The starting design was an 82-residue helical minibinder that lay against a surface made mostly of loops on its target, a bacterial YjbQ family protein.

Target sequence: MESFTVDTPGRDGMVEITDRVAQAISRSARRGGVAQIFVMHTTAGLCVNENADPDVVHDLLKEFDRLFPWEQPFHRHAEGNTAAHAKAILTGNSIAVPLRRNGRLDLGTWQGIYLCEFDGPRTRTVKVVVLEEANDDKID

Starting binder sequence: SEDERRYSRPLSKPRAEAALRQLALFGEDMKNGDFTEADRAEARDLILQLIYGAKISEEAIYQVVLEGANGNEDAARRVMRQ

Predicted structure:
Amino acid sequence: MESFTVDTPGRDGMVEITDRVAQAISRSARRGGVAQIFVMHTTAGLCVNENADPDVVHDLLKEFDRLFPWEQPFHRHAEGNTAAHAKAILTGNSIAVPLRRNGRLDLGTWQGIYLCEFDGPRTRTVKVVVLEEANDDKID
Amino acid sequence: SEDERRYSRPLSKPRAEAALRQLALFGEDMKNGDFTEADRAEARDLILQLIYGAKISEEAIYQVVLEGANGNEDAARRVMRQ
Repeated sequence: MESFTVDTPGRDGMVEITDRVAQAISRSARRGGVAQIFVMHTTAGLCVNENADPDVVHDLLKEFDRLFPWEQPFHRHAEGNTAAHAKAILTGNSIAVPLRRNGRLDLGTWQGIYLCEFDGPRTRTVKVVVLEEANDDKID
Repeated sequence: SEDERRYSRPLSKPRAEAALRQLALFGEDMKNGDFTEADRAEARDLILQLIYGAKISEEAIYQVVLEGANGNEDAARRVMRQ
């Protein structure tokens, strides 16, 4: 199991971590399988999304704010960040990405892995576990 | 042509750059024996989008694939082939 940290620059943001994930698994990802990726926080999330056009990220952050305004009269949580919790639940805190037989992340041409910050700036911890396919030659 | 009609939607510069990077990876995959039939379908799609949607020449695309294949011309030609 590998881990790394990400420093996020603002309250809301999506930070592409594709290369960080690839780096973290480079020694353990030798065959096909799955990279399981988990963010260790309740106010940050993970997703696979388009990484070729930054306008997609801009538009998505606006959509999240429309769905979960930062302040609502019914929020009782003392930290005042209930919107961040809701956004994090919406994206989820883990994703699974297939691996090619050579261990490379099997993402579509315009897909990237994003850490979604909803209550930053903060340092966020990401953990990655590689689940390799069984090797027929080595099955006893 | 039917391909021109199907692939005439403009491909933005960032998407074209990502498509070229993916094709370079396919060049490496072909050289190393890790290029699949699913990859062939995607490579064809990307090549046609680059040609018709970004007006990038087939020769320019070939050179990107060749660089990804570390100069292996047979691998690069096989990626470019439909």

Binder helix 2 supplied much of the interface. P14 rested on target A52, Q22 on target T109 and L25 on target R104, while R15 formed a salt bridge with target E50, and D29 with target R100 and R104. Binder L11 and R15 both lay against target W110, and the backbone of binder D34 hydrogen-bonded to target R100. From helix 3, D39 paired with target R100, E42 hydrogen-bonded to target T109, and L46 covered target T109 and W110. All structures and binding effects described here were computed, not measured.

## Candidate 1: L25→Q

L25→Q in binder helix 2 was expected to leave affinity for the target about intact. Glutamine lay against target R104 as leucine had, and binder E42 gained a hydrogen bond to the backbone of target T109. The position apparently tolerated a polar side chain, but the starting sequence remained the working design.

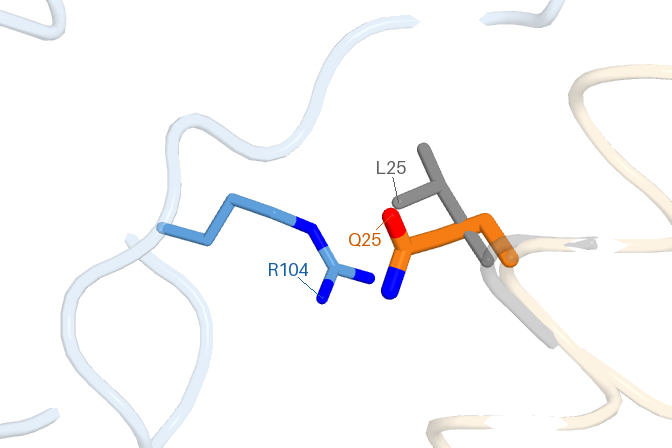
L25→Q beside target R104, with the old side chain gray, the new one orange and the target's residues blue. In every panel, a dashed line is a polar contact in that particular model; the description keeps to bonds found in a majority of the models.

## Candidate 2: P14→A and Q22→R

The predicted affinity of the variant with P14→A and Q22→R, set against the working design, came out behind. These helix 2 positions had touched target A52 and T109, respectively. No reliable pose emerged for the variant, so neither edit could be singled out, and both were dropped.

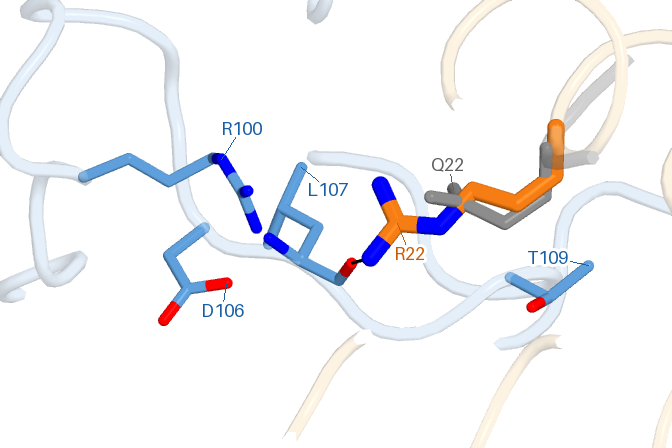
Q22→R with target R100, D106, L107 and T109.

## Candidate 3: L46→M

If tested, L46→M was predicted to come out far behind the working design. Leucine in helix 3 had covered target T109 and W110, and the methionine variant could not be placed with confidence. Since both residues are hydrophobic, leucine's branched shape may have been what mattered.

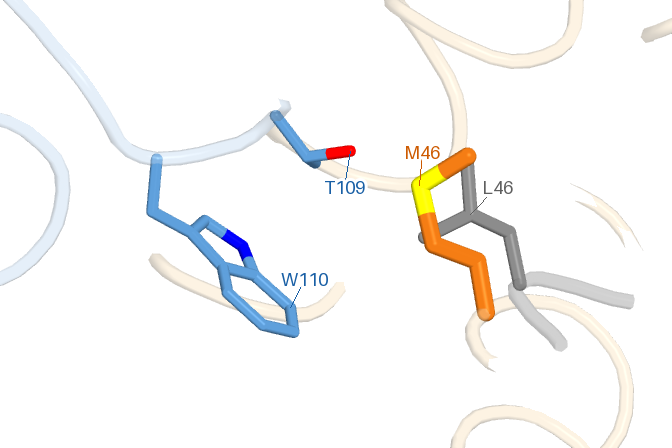
L46→M with target T109 and W110.

## Candidate 4: A18→L

Modelling A18→L suggested better binding to the target. Alanine in helix 2 had only grazed target T109 and W110, whereas leucine settled against target N51, A52 and W110, probably filling spare room. Elsewhere, binder G33 and D34 gained polar contacts with target R101, and binder R15 traded its backbone hydrogen bond to target W110 for contact with target A52. The edit entered the working design.

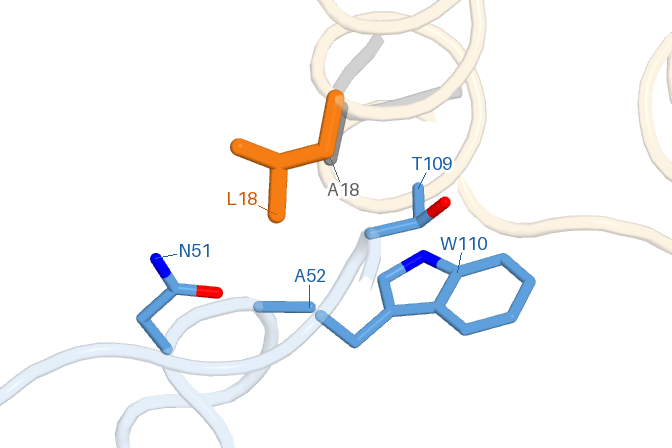
A18→L among target N51, A52, T109 and W110.

## Candidate 5: R21→Q

R21→Q in binder helix 2 was expected to leave affinity essentially unchanged. Arginine had formed a salt bridge with target D19, while glutamine found no lasting partner. Among other shifts, binder L11 and R15 regained contacts with target W110, which may have offset the loss. The edit was not kept.

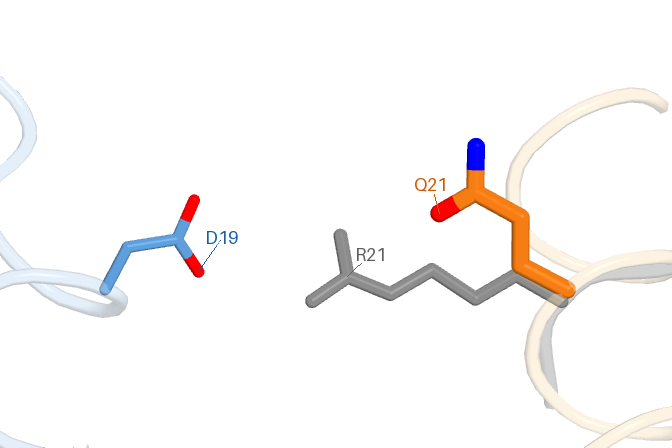
R21→Q with target D19.

## Candidate 6: S1→H

The computed affinity of the S1→H variant came out about even with the working design. Neither residue at the binder's N-terminus made steady contact with the target, so there was presumably little to gain or lose. Serine stayed.

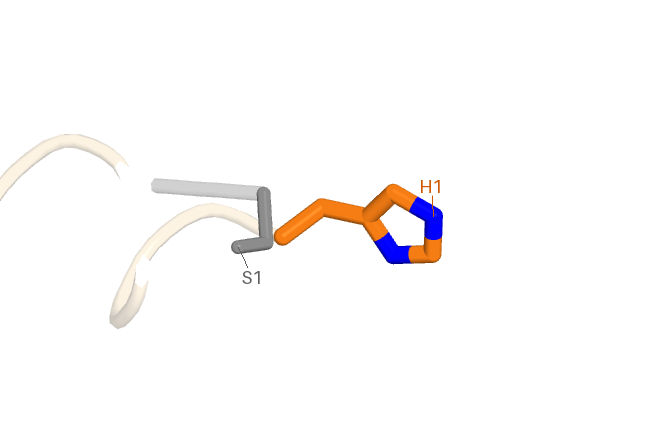
S1→H, with no target residue near enough to be drawn.

## Candidate 7: L25→N

In a test, L25→N would be expected to finish ahead of the working design. Asparagine still lay against target R104. Nearby, binder E28 gained a hydrogen bond to target N102 and binder D29 pressed against target R100, although binder D34 lost its salt bridge to that arginine. Because glutamine had made no clear difference earlier, the shorter amide's fit seemed a likelier cause than polarity alone. The edit was carried forward.

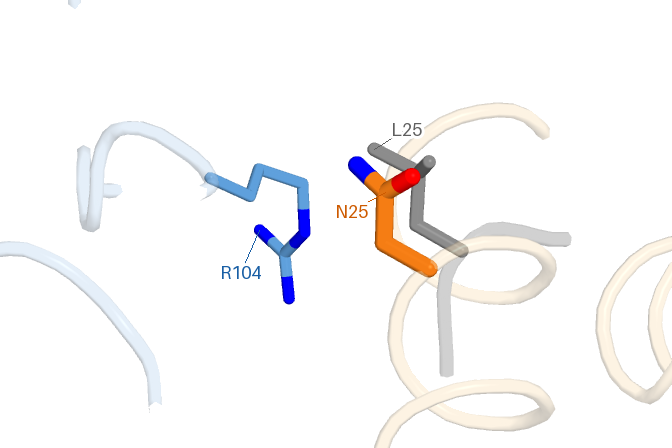
L25→N beside target R104.

## Candidate 8: R15→L and D34→Q

Modelling R15→L with D34→Q suggested much poorer binding. R15 in helix 2 had paired with target E50 and leaned on target A52 and W110, while D34 in the following loop had held target R100 and R101. The variant had no trustworthy pose. Removing charges that complemented the target was a plausible cause, but the edits' shares could not be separated. Both were discarded.

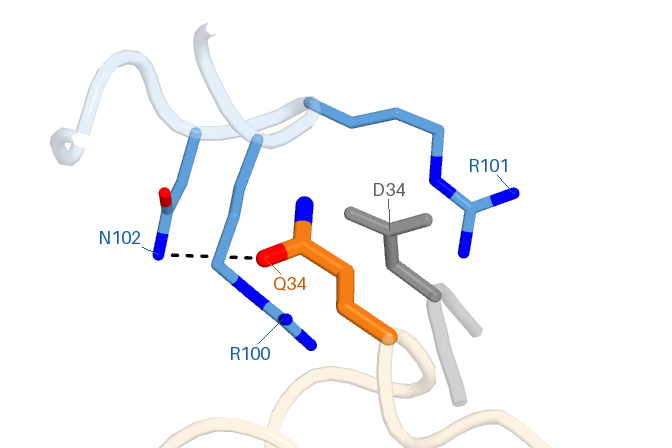
D34→Q with target R100, R101 and N102.

## Candidate 9: D34→K

D34→K in the binder loop was expected to lower affinity sharply. Aspartate's salt bridge with target R101 and its hydrogen bonds to target R100 and R101 vanished, and lysine merely rested on target N102. Contacts along helix 2 also rearranged. A positive charge probably suited this arginine-rich stretch poorly, and aspartate was retained.

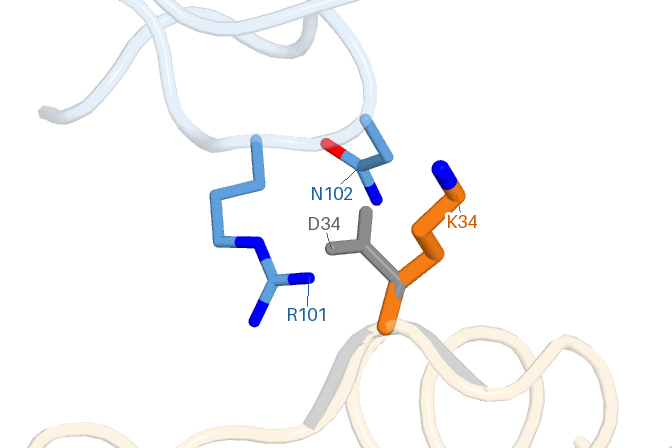
D34→K with target R101 and N102, the old binder laid onto the new pose.

## Candidate 10: Q22→T

Set against the working design, the Q22→T variant fell behind in predicted affinity. Threonine kept glutamine's contact with target T109 and even added a hydrogen bond to it. However, binder E28, D29 and D34 lost contacts with target N102, R100 and R101, respectively. The local gain seemed to be outweighed by a looser fit at that loop, and the edit was dropped.

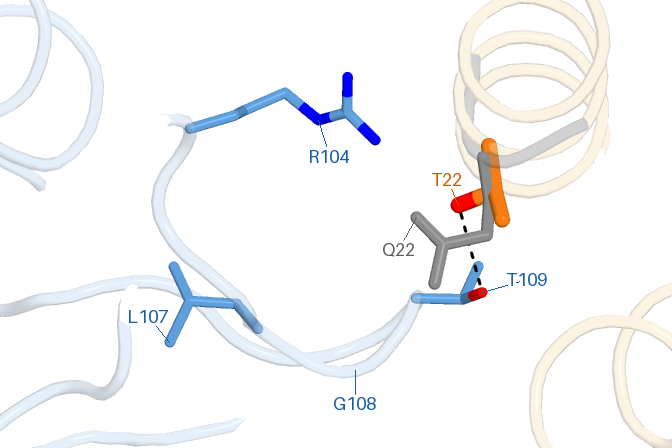
Q22→T with target R104, L107, G108 and T109.

## Candidate 11: A19→M

If tested, A19→M was expected to trail the working design. Alanine in helix 2 had scarcely reached target T109 and W110. Methionine lay against the tryptophan, but binder L46 lost its hold on both residues, suggesting that the larger side chain displaced a more useful contact. Alanine stayed.

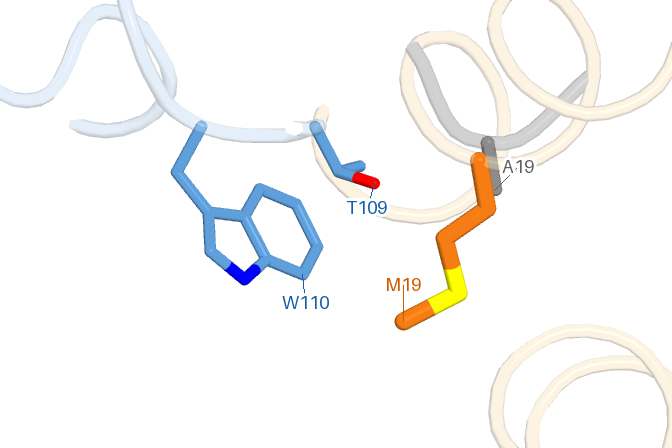
A19→M with target T109 and W110.

## Candidate 12: D39→A and Q49→N

Calculations on D39→A with Q49→N, both in helix 3, suggested far poorer binding. D39 had formed a salt bridge with target R100, whereas Q49 had only brushed target W110. The missing charge was the more obvious suspect, but without a dependable pose or separate variants this remained a guess. Neither edit was kept.

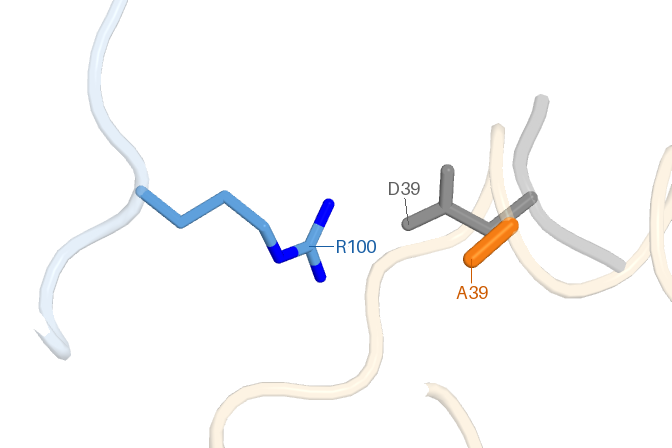
D39→A with target R100.

## Candidate 13: A19→N

A19→N in the binder was expected to lower affinity for the target. Asparagine made a hydrogen bond to target W110, which alanine had hardly touched, yet binder L46 again lost contact with that ring. With polar and nonpolar replacements behaving alike, size looked like the problem, and alanine was retained.

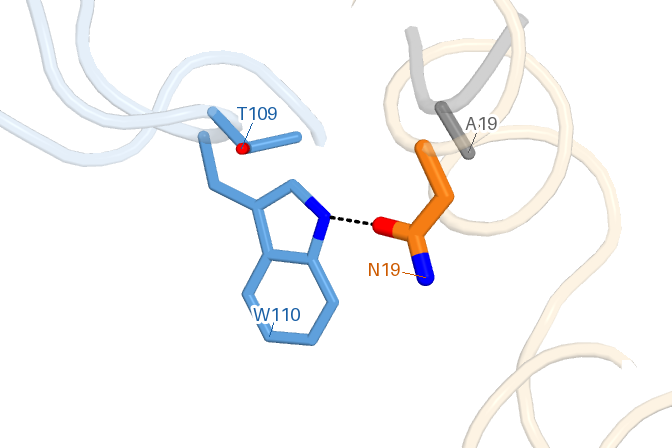
A19→N with target T109 and W110.

## Candidate 14: P14→L and R21→K

The predicted affinity of the variant with P14→L and R21→K came out ahead of the working design. By this stage P14 only skimmed target A52, and R21 had little contact with target D19 and N51. Leucine packed against target A52, and lysine formed a salt bridge with target D19. Either helix 2 edit, or both, could have supplied the gain, and they were carried forward together.

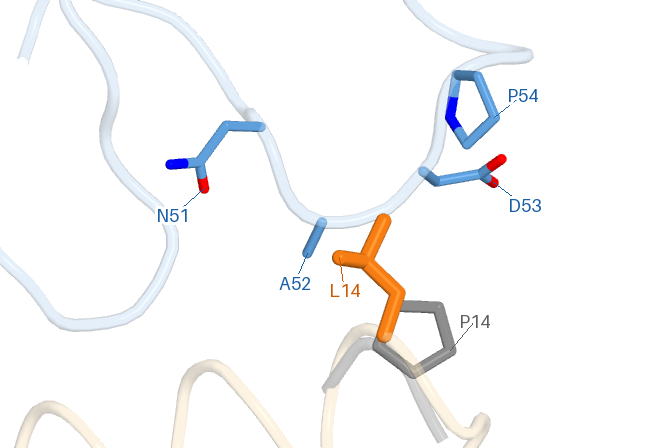
P14→L with target N51, A52, D53 and P54.

## Candidate 15: Q22→E

Put to a test, Q22→E would be expected to fall far behind the working design. Glutamate stayed against target T109 and gained a salt bridge with target R104, but lost glutamine's hydrogen bond to the backbone of target L107. An amide can donate a hydrogen bond to a backbone carbonyl and a carboxylate cannot, which may explain the cost. Glutamine stayed.

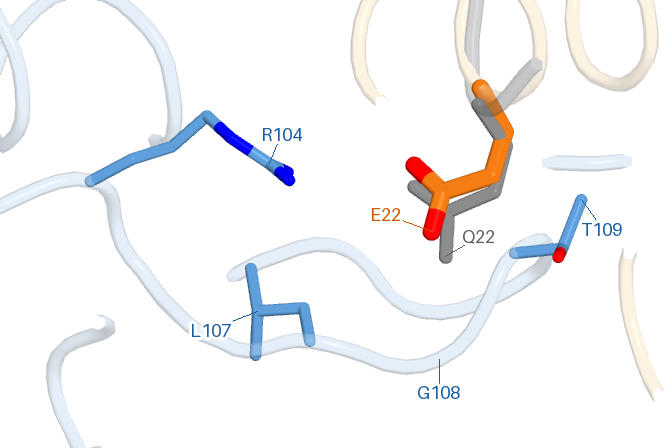
Q22→E with target R104, L107, G108 and T109.

## Candidate 16: D29→E

Modelling D29→E in helix 2 suggested poorer binding to the target. Glutamate preserved the packing against target R100 and the salt bridges with target R100 and R104, so the contacts did not explain the result. The edit was set aside.

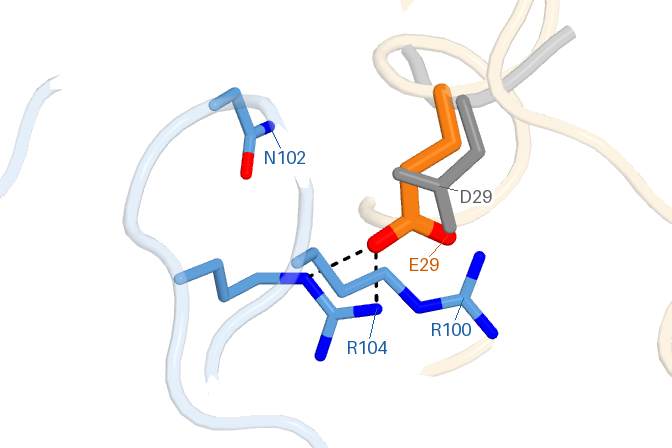
D29→E with target R100, N102 and R104.

## Candidate 17: K21→I

K21→I in the binder was expected to lower affinity greatly. Lysine's salt bridge with target D19 disappeared, and isoleucine made no stable contact. Yet glutamine had given up that pairing in an earlier design without a clear penalty. The bridge may have mattered more by now, or a hydrophobic, β-branched residue may have suited this helical site poorly. Lysine was retained.

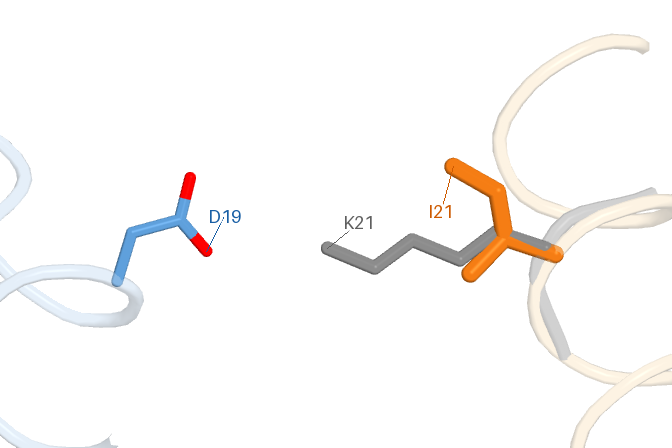
K21→I with target D19.

## Candidate 18: R15→Q and E28→I

With R15→Q and E28→I together, computed affinity came out behind that of the working design. Glutamine still touched target W110 but lost target E50 and A52, while isoleucine could not keep the hydrogen bond to target N102. New contacts from binder D29 to target N102 and binder D34 to target R100 apparently did not compensate. Neither helix 2 edit was tried alone, and both were dropped.

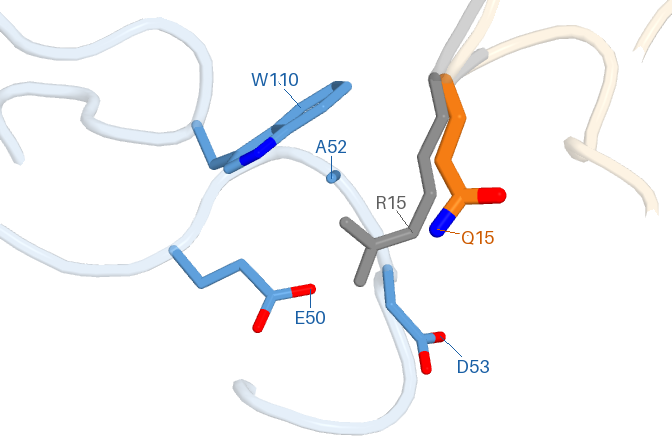
R15→Q with target E50, A52, D53 and W110.

## Candidate 19: D29→S

If tested, D29→S was predicted to finish behind the working design. Serine offered a hydrogen bond to target R104 in place of aspartate's salt bridges with target R100 and R104. Binder D34 and E28 took up pairing with those arginines, but seemingly could not replace an acid at this position. Aspartate stayed.

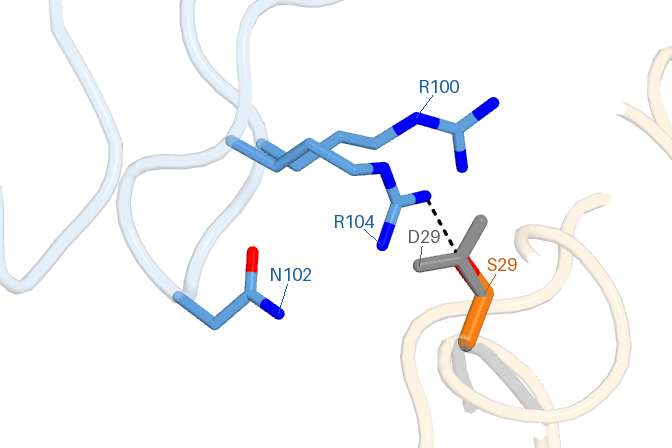
D29→S with target R100, N102 and R104.

## The final design and the target's preferences

The best design overall was candidate 14, which carried P14→L, A18→L, R21→K and L25→N. It was predicted to bind far better than the starting design, and its interface was modelled with confidence.

Final binder sequence: SEDERRYSRPLSKLRAELALKQLANFGEDMKNGDFTEADRAEARDLILQLIYGAKISEEAIYQVVLEGANGNEDAARRVMRQ

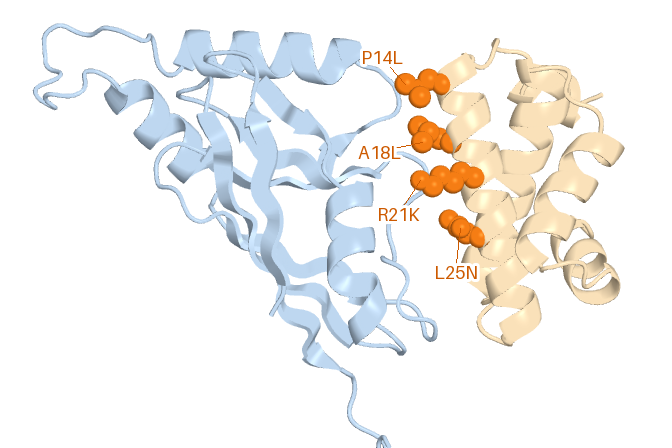
The whole final complex, with the target pale blue, the binder pale orange and the side chains that differ from the start as orange spheres.

Around target A52, T109 and W110, the predictions favored hydrophobic packing by leucines at binder positions 18 and 46, with a small alanine at 19 leaving them room. They also favored leucine at 14 and lysine at 21, the latter facing target D19, although these were introduced only as a pair. Neutral amides did best at binder 22 and 25: glutamine reaching the backbone of target L107, and asparagine beside target R104.

Against target R100, R101 and R104, the predictions favored aspartates at binder 29 and 34. Binder D39 opposite target R100, and binder R15 opposite target E50, also appeared worth preserving, on the weaker evidence of paired edits.

The changes to avoid in the binder were a positive charge at 34, larger residues at 19, isoleucine at 21, glutamate or threonine at 22, and even the conservative-looking D29→E and L46→M. A new hydrogen bond or salt bridge did not by itself improve predicted binding, and had to be weighed against the contacts it displaced.